# Nanobody variants against a putative Actinomycetes transcriptional regulator

The nanobody covers a mostly helical surface of its target, a putative transcriptional regulator from Actinomycetes. Two stretches of the target chain meet there, placing a tryptophan and a leucine among polar and charged neighbours.

Target sequence: MRNEVRRLRTEQGWTQVQFAEALGVSRQTVNALETGKYDPSLPLAFRISHLFSIPLETIFFPGEHDSPPTGGKR

Starting nanobody: QVQLQESGGGLVQPGGSLRLSCAASGFTFSENLMNWVRQAPEKGLEWVSAISGGYGYTYYKDSVKGRFTVSRDNAKNTLYLQMNSLKPEDAAQYYCAKAGGGRLGGFAYRGQGTQVTVSS

Predicted structure:
């Protein structure tokens, strides 16, 4: 899933390790998320949105990359 | 110019409490993610806690969850860390930090820090 997570993290000056610790995930999970290889759970996506104080839809763009996860329910 | 000034450190016994304060100026405090970080002698900088701008969501390192509480008073441009049930491993120089500011990695903007000492 295309996203802005790497940009937002680096603008704040966080390492991947520090960011992972704040979110309660592994550094490998952060790296996979930032490269678009990992689709975050909804709770994790909201923790990121809340951390940066910006709307979720300004960070994650599921409709602008591959296919939608479940074929577009609603 | 970003300015951060920590205060409220001191010497406490194990199980004791301290409340740290951080006075901030030179930026829009209420919109910025604020952090507490700490450094013990001969150790690297350790992230402890964060509080988001806006709504003020809080984040904690696992080892301090339930003992430390981060808060902010946006009207006073002040960040707080309430530290309860202090342990010897919590002894460190504590800094409030603003991430970002042109350096990659770490917390580039921080004050001079305040010392927390926990002695048995």

All structures and outcomes here come from computation, and none from experiment. Residues are numbered sequentially along each chain, not by an antibody scheme.

In the starting model, Leu33 of the binder's CDR1 rests against target Trp14 and Leu51. CDR2 lies along target Arg47, His50, Leu51 and Ser53, while CDR3 meets target Gln12, Gly13, Trp14 and Gln18. From the framework, Trp47 contacts target Glu21 and Ala22, and Lys61 forms a salt bridge with that glutamate. Each design is made from the running best, initially the starting nanobody, and is compared with it. Every change is in the binder.

## CDR3 and the target loop around Gly13

The first design carries p.Gly106Arg, replacing a CDR3 glycine whose backbone hydrogen-bonds to that of target Gly13. It ranks worse and is set aside. The variant cannot be placed reliably on the target, so any reason is tentative, but a long arginine may not fit where the backbones approach so closely.

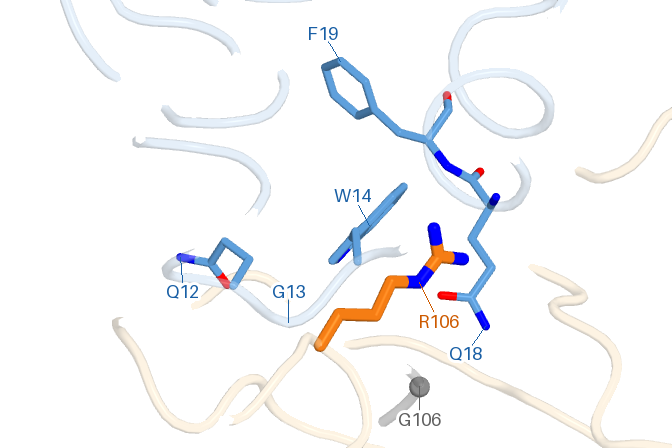
Close-up of p.Gly106Arg laid onto the earlier pose, with the old residue in gray, the new one in orange, and target Gln12, Gly13, Trp14, Gln18 and Phe19 in blue. Dashes in these pictures mark polar contacts in a single prediction; the text goes by what most predictions agree on, which may be fewer bonds.

The change p.Leu104Glu puts an acid in place of a CDR3 leucine that has no consistent contact with the target. Predicted binding is much stronger, and this design becomes the running best. Glu104 forms a salt bridge with target Arg9 and lies against target Trp14 and Thr15. These gains apparently outweigh two losses, the bond from binder Gly106 to target Gly13 and the contact of binder Phe107 with target Gln18.

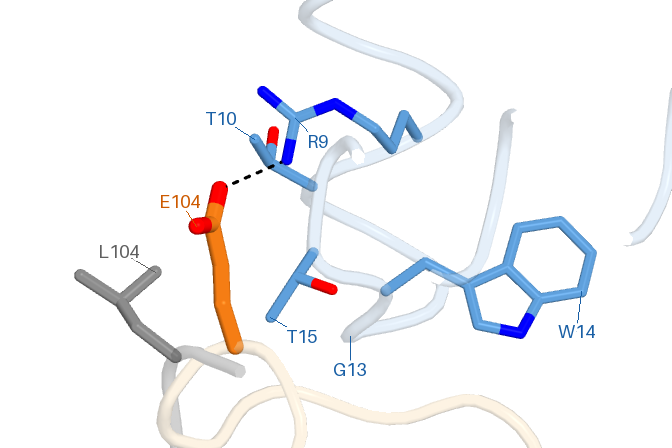
The change p.Leu104Glu is shown with target Arg9, Thr10, Gly13, Trp14 and Thr15.

Also in CDR3, p.Gly100Tyr adds an aromatic ring where glycine only grazes target Glu11 and Gln12. This is predicted to be harmful, so glycine stays. The tyrosine merely brushes the same residues and target Gly13, which suggests that it costs the loop some backbone freedom while burying little in return.

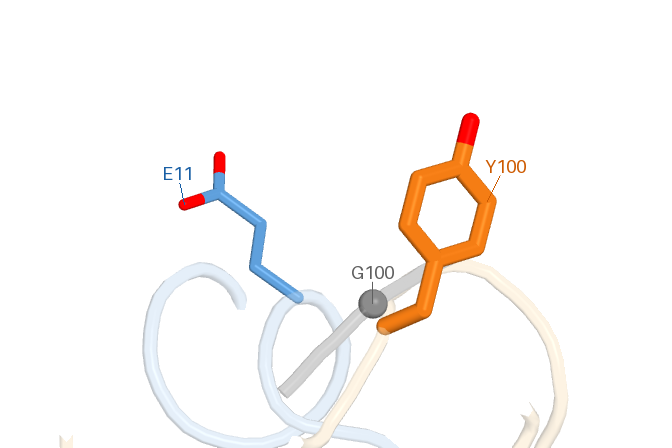
Close-up of p.Gly100Tyr with target Glu11.

## The CDR2 tyrosines and the target helix at His50

In p.Tyr57Ser + p.Tyr59Ile, two CDR2 rings are replaced together. Tyr57 leans on target His50, while Tyr59 contacts target Ala22 and Leu51 and hydrogen-bonds to the backbone of target Arg47 and Leu51. The design is expected to be a much weaker binder and is dropped. No dependable pose emerges. Losing aromatic surface and the Tyr59 hydroxyl is a plausible cause, though the effects of the two changes cannot be separated.

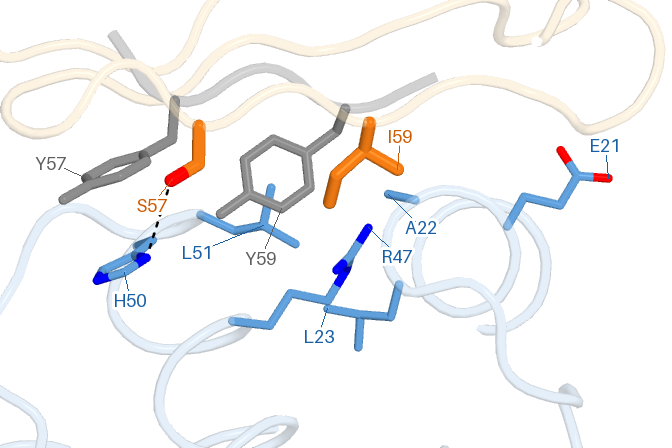
The changes p.Tyr57Ser + p.Tyr59Ile appear with target Glu21, Ala22, Leu23, Arg47, His50 and Leu51.

## Binder loops beside target Gln12 and Ser53

The change p.Ala99Gly removes a CDR3 methyl group that sits against target Gln12. It is predicted to be helpful and joins Glu104 in the running best. Gly99 itself hardly reaches Gln12, but neighbouring Gly100 gains a backbone-to-backbone hydrogen bond with that target residue, and binder Phe107 again meets target Gln18. The smaller, more flexible residue probably lets the loop settle into a better position.

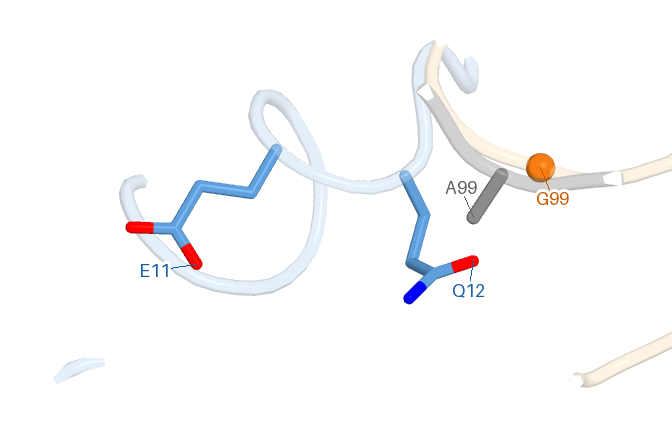
Close-up of p.Ala99Gly with target Glu11 and Gln12.

Next, p.Gly100Thr alters the glycine that now bonds to the backbone of target Gln12. The design ranks worse and is not kept. Thr100 still hydrogen-bonds to that backbone and adds contacts with target Gly13 and Trp14, but binder Leu33 loses target Gln12 and binder Ser52 loses target Leu51. Taken with the tyrosine result, this suggests that a side chain at position 100 disturbs the fit more than its contacts can repay.

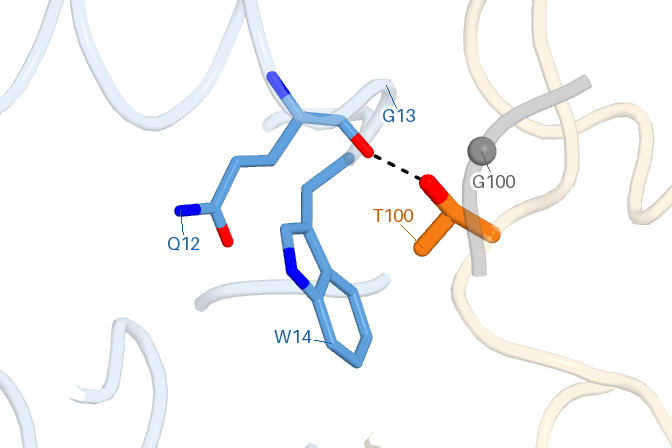
The change p.Gly100Thr is drawn with target Gln12, Gly13 and Trp14, the earlier binder laid onto the new pose.

The pair p.Ser52Thr + p.Tyr55Asp falls in CDR2, where Ser52 rests on target Leu51 and Tyr55 has no lasting partner. Predicted binding is weaker, and the running best stands. Thr52 only skims target His50, Leu51 and Ser53, and Asp55 finds no partner either. The backbone hydrogen bonds from binder Gly53 to target Ser53 and from binder Gly100 to target Gln12 disappear. The added methyl may nudge CDR2 away, although the new charge could also contribute.

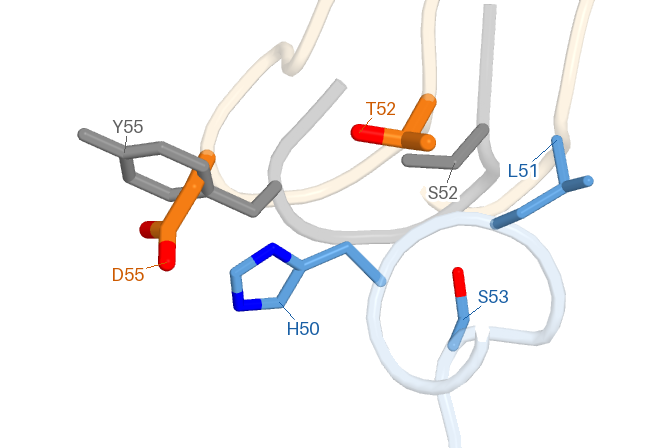
Close-up of p.Ser52Thr + p.Tyr55Asp with target His50, Leu51 and Ser53.

## Around target Trp14

With p.Glu104Asn, a shorter, neutral amide replaces the CDR3 glutamate that pairs with target Arg9 and touches target Trp14 and Thr15. The change is predicted to destabilize the complex and is discarded. Asn104 holds no steady contact, and binder Ser52 slips off target Leu51. The likely cost is giving up the salt bridge and packing with nothing to compensate.

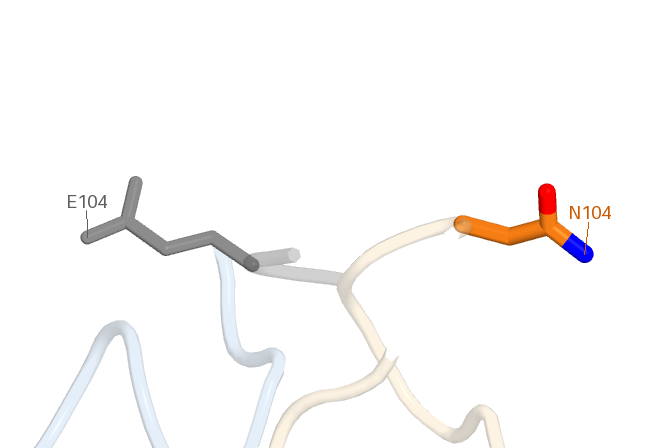
Close-up of p.Glu104Asn, with the earlier binder laid onto the new pose.

In CDR1, p.Leu33Asp puts a carboxylate where leucine nestles against target Gln12, Trp14 and Leu51. This design ranks far worse, so leucine is retained. The model gives no trustworthy placement. A charge next to the target's tryptophan and leucine would probably have to shed water without gaining an opposite charge to pair with.

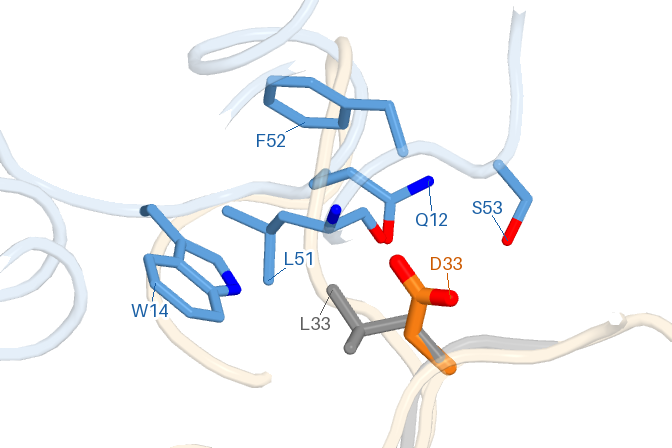
The change p.Leu33Asp is laid onto the earlier pose beside target Gln12, Trp14, Leu51, Phe52 and Ser53.

The design p.Tyr57Leu + p.Phe107Trp changes both the CDR2 ring on target His50 and the CDR3 ring on target Trp14 and Gln18. The combination is predicted to be very harmful, and neither change is carried forward. Its pose is uncertain. Leucine may cover the histidine poorly, or tryptophan may be too large for the space at position 107, and this design cannot distinguish the two.

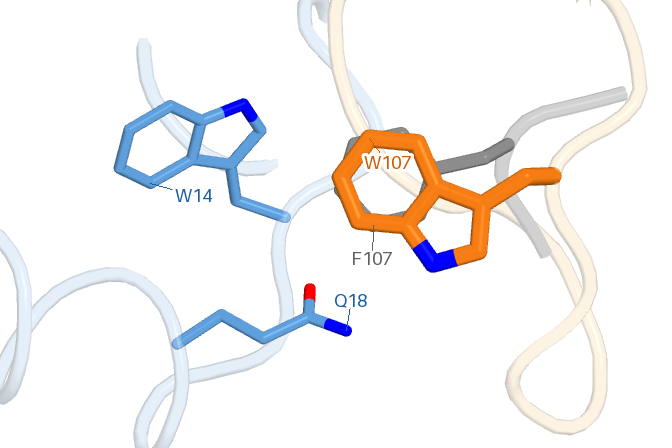
Close-up of p.Phe107Trp laid onto the earlier pose, with target Trp14 and Gln18.

In p.Leu33Ile + p.Glu104Gly, the CDR1 leucine against target Gln12, Trp14 and Leu51 becomes its beta-branched isomer, and CDR3 loses the side chain that reaches target Arg9, Trp14 and Thr15. The result is expected to be a stronger binder, and both changes enter the running best. Ile33 keeps the leucine's contacts and adds target Phe52. Gly104 makes only glancing contact with target Gly13 and Thr15, but binder Asn35 gains a hydrogen bond to target Trp14, and the backbone of binder Gly105 gains one to target Gln18. Fuller nonpolar packing and a more pliable CDR3 may together offset the lost salt bridge, though neither change can be credited alone.

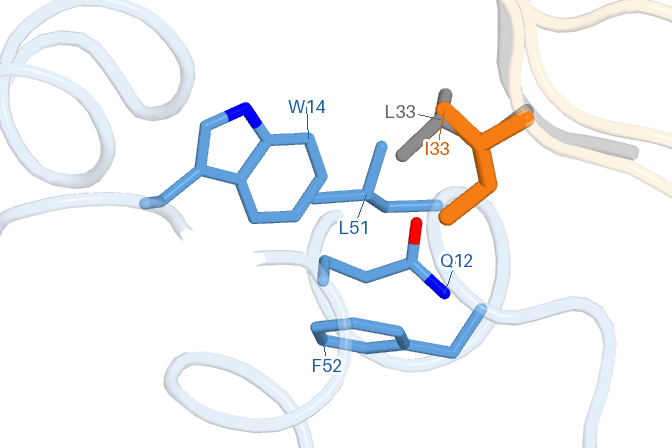
The change p.Leu33Ile is shown with target Gln12, Trp14, Leu51 and Phe52.

## Across the face from target Trp14 to Leu51

The change p.Tyr59Trp enlarges the CDR2 ring that lies on target Ala22 and Leu51 and bonds to the backbone of target Arg47 and Leu51. Predicted binding is far weaker, and tyrosine stays. The variant has no well-defined position on the target. Tryptophan is bulkier and lacks the hydroxyl, so the site seems to need tyrosine's particular shape and hydrogen bonding.

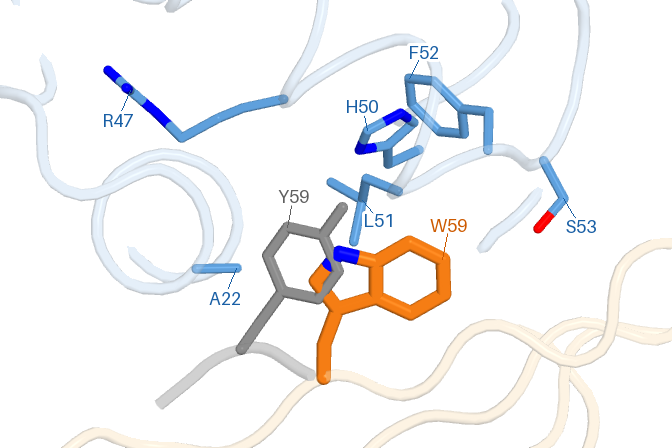
Close-up of p.Tyr59Trp with target Ala22, Arg47, His50, Leu51, Phe52 and Ser53.

In CDR3, p.Phe107Met exchanges the ring resting on target Trp14 for a flexible nonpolar chain. It is predicted to destabilize the complex greatly and is not adopted. Met107 only brushes target Gly13, Trp14 and Gln18, and binder Asn35 loses its bond to that tryptophan. A rigid, flat ring probably supports this part of the interface in a way methionine cannot.

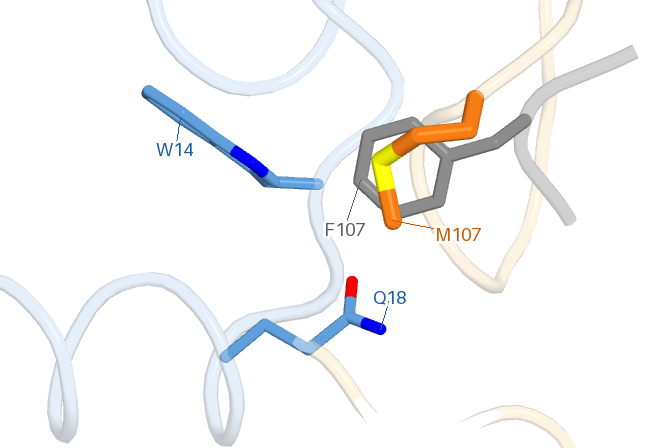
The change p.Phe107Met appears with target Trp14 and Gln18.

The design p.Asn35Ala + p.Arg103His replaces the CDR1 amide bonded to target Trp14 and a CDR3 arginine that grazes target Gly13. It ranks much worse, leaving the running best unchanged. Ala35 has no stable contact, and binder Ile33 loses target Trp14. Binder Trp47 and Ala50 now meet that tryptophan, and His103 hydrogen-bonds to the backbone of target Thr10. The rearranged packing seems a poor substitute for the Asn35 bond, although the histidine may share responsibility.

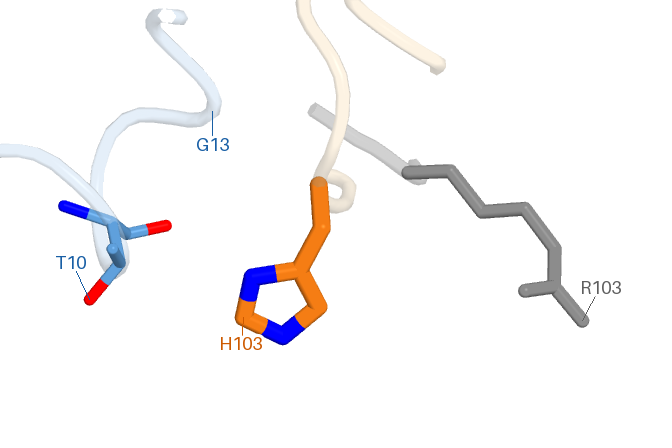
Close-up of p.Arg103His with target Thr10 and Gly13.

With p.Ser52Leu, the small CDR2 residue against target Leu51 becomes larger and nonpolar. The change is predicted to be strongly harmful and is left behind. No reliable complex is modelled. Crowding is a reasonable inference, and it would also fit the earlier design containing Thr52.

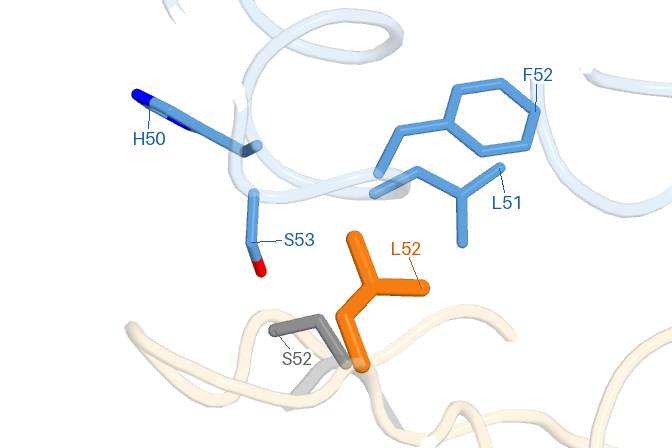
The change p.Ser52Leu is laid onto the earlier pose with target His50, Leu51, Phe52 and Ser53.

The pair p.Tyr59Trp + p.Gly99Ser alters the CDR2 tyrosine that engages target Ala22, Arg47 and Leu51, along with the CDR3 glycine lightly touching target Gln12. This design is expected to be a far weaker binder and is not kept. Its placement is unresolved. Trp59 alone already carries a large predicted penalty, so little can be concluded about Ser99 except that it brings no rescue.

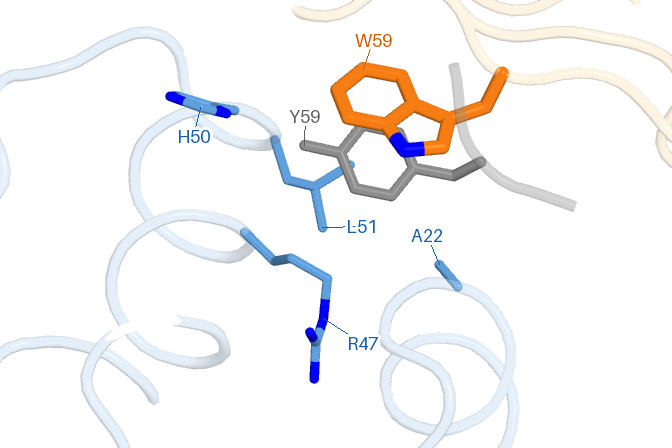
Close-up of p.Tyr59Trp with target Ala22, Arg47, His50 and Leu51.

In p.Ile33Thr + p.Gly105Ser, CDR1 and CDR3 each gain a hydroxyl. Ile33 sits against target Gln12, Trp14, Leu51 and Phe52, and the Gly105 backbone hydrogen-bonds to target Gly13 and Gln18. Predicted binding is weaker, so neither change is retained. The pose shifts, with Thr33 touching target Leu51 and hydrogen-bonding to target Ser53 and the backbone of target His50 and Leu51, while Ser105 has no steady partner. Binder Asn35 loses its bond to target Trp14, and binder Trp47 moves from target Gln18 and Glu21 onto that tryptophan. Binder Ser52 and Lys61 gain packing against target His50 and Glu21, respectively. The new contacts apparently fail to replace the lost nonpolar packing and CDR3 bonds, with each change's share unknown.

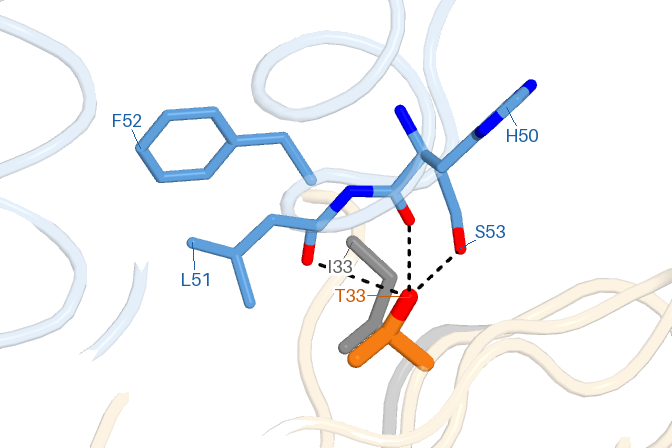
The change p.Ile33Thr is drawn with target His50, Leu51, Phe52 and Ser53, the earlier binder laid onto the new pose.

## The whole interface

The best design overall differs from the start by p.Leu33Ile + p.Ala99Gly + p.Leu104Gly. It ranks far better than the starting nanobody, and its interface is predicted with moderate confidence.

Final sequence: QVQLQESGGGLVQPGGSLRLSCAASGFTFSENIMNWVRQAPEKGLEWVSAISGGYGYTYYKDSVKGRFTVSRDNAKNTLYLQMNSLKPEDAAQYYCAKGGGGRGGGFAYRGQGTQVTVSS

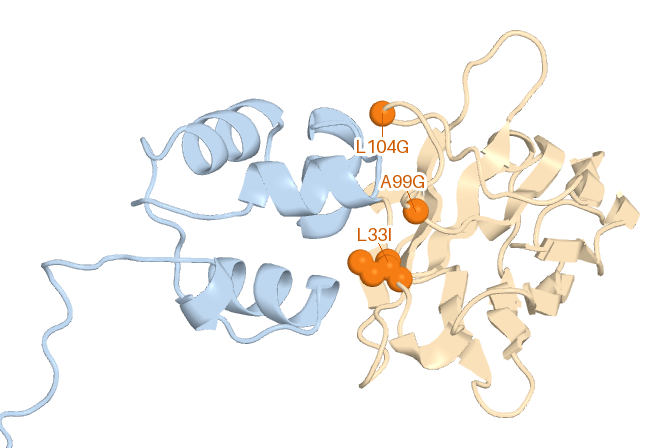
The whole final complex is shown with the target in pale blue, the binder in pale orange, and the residues that differ from the start as orange spheres.

The predictions favor a binder that fits closely around target Trp14 and Leu51. That means a branched nonpolar residue at binder position 33, with isoleucine also reaching target Phe52, an aromatic phenylalanine at 107, and a tyrosine at 59 that both packs and bonds to the target backbone. Binder Asn35 and Tyr57 also look worth keeping, although each is changed only in combination. Framework Trp47 and Lys61 engage the target helix around Glu21 but are untested.

Elsewhere the predictions favor small binder residues that let the backbone approach: serine at 52 and glycine at 99, 100, 106 and, less certainly, 105. Position 104 does well either as a glutamate paired with target Arg9 or as a glycine alongside Ile33. The things to avoid are added bulk in these close-fitting loops, an acidic or perhaps any polar residue at 33, and substitutes that only roughly resemble the rings at 59 and 107.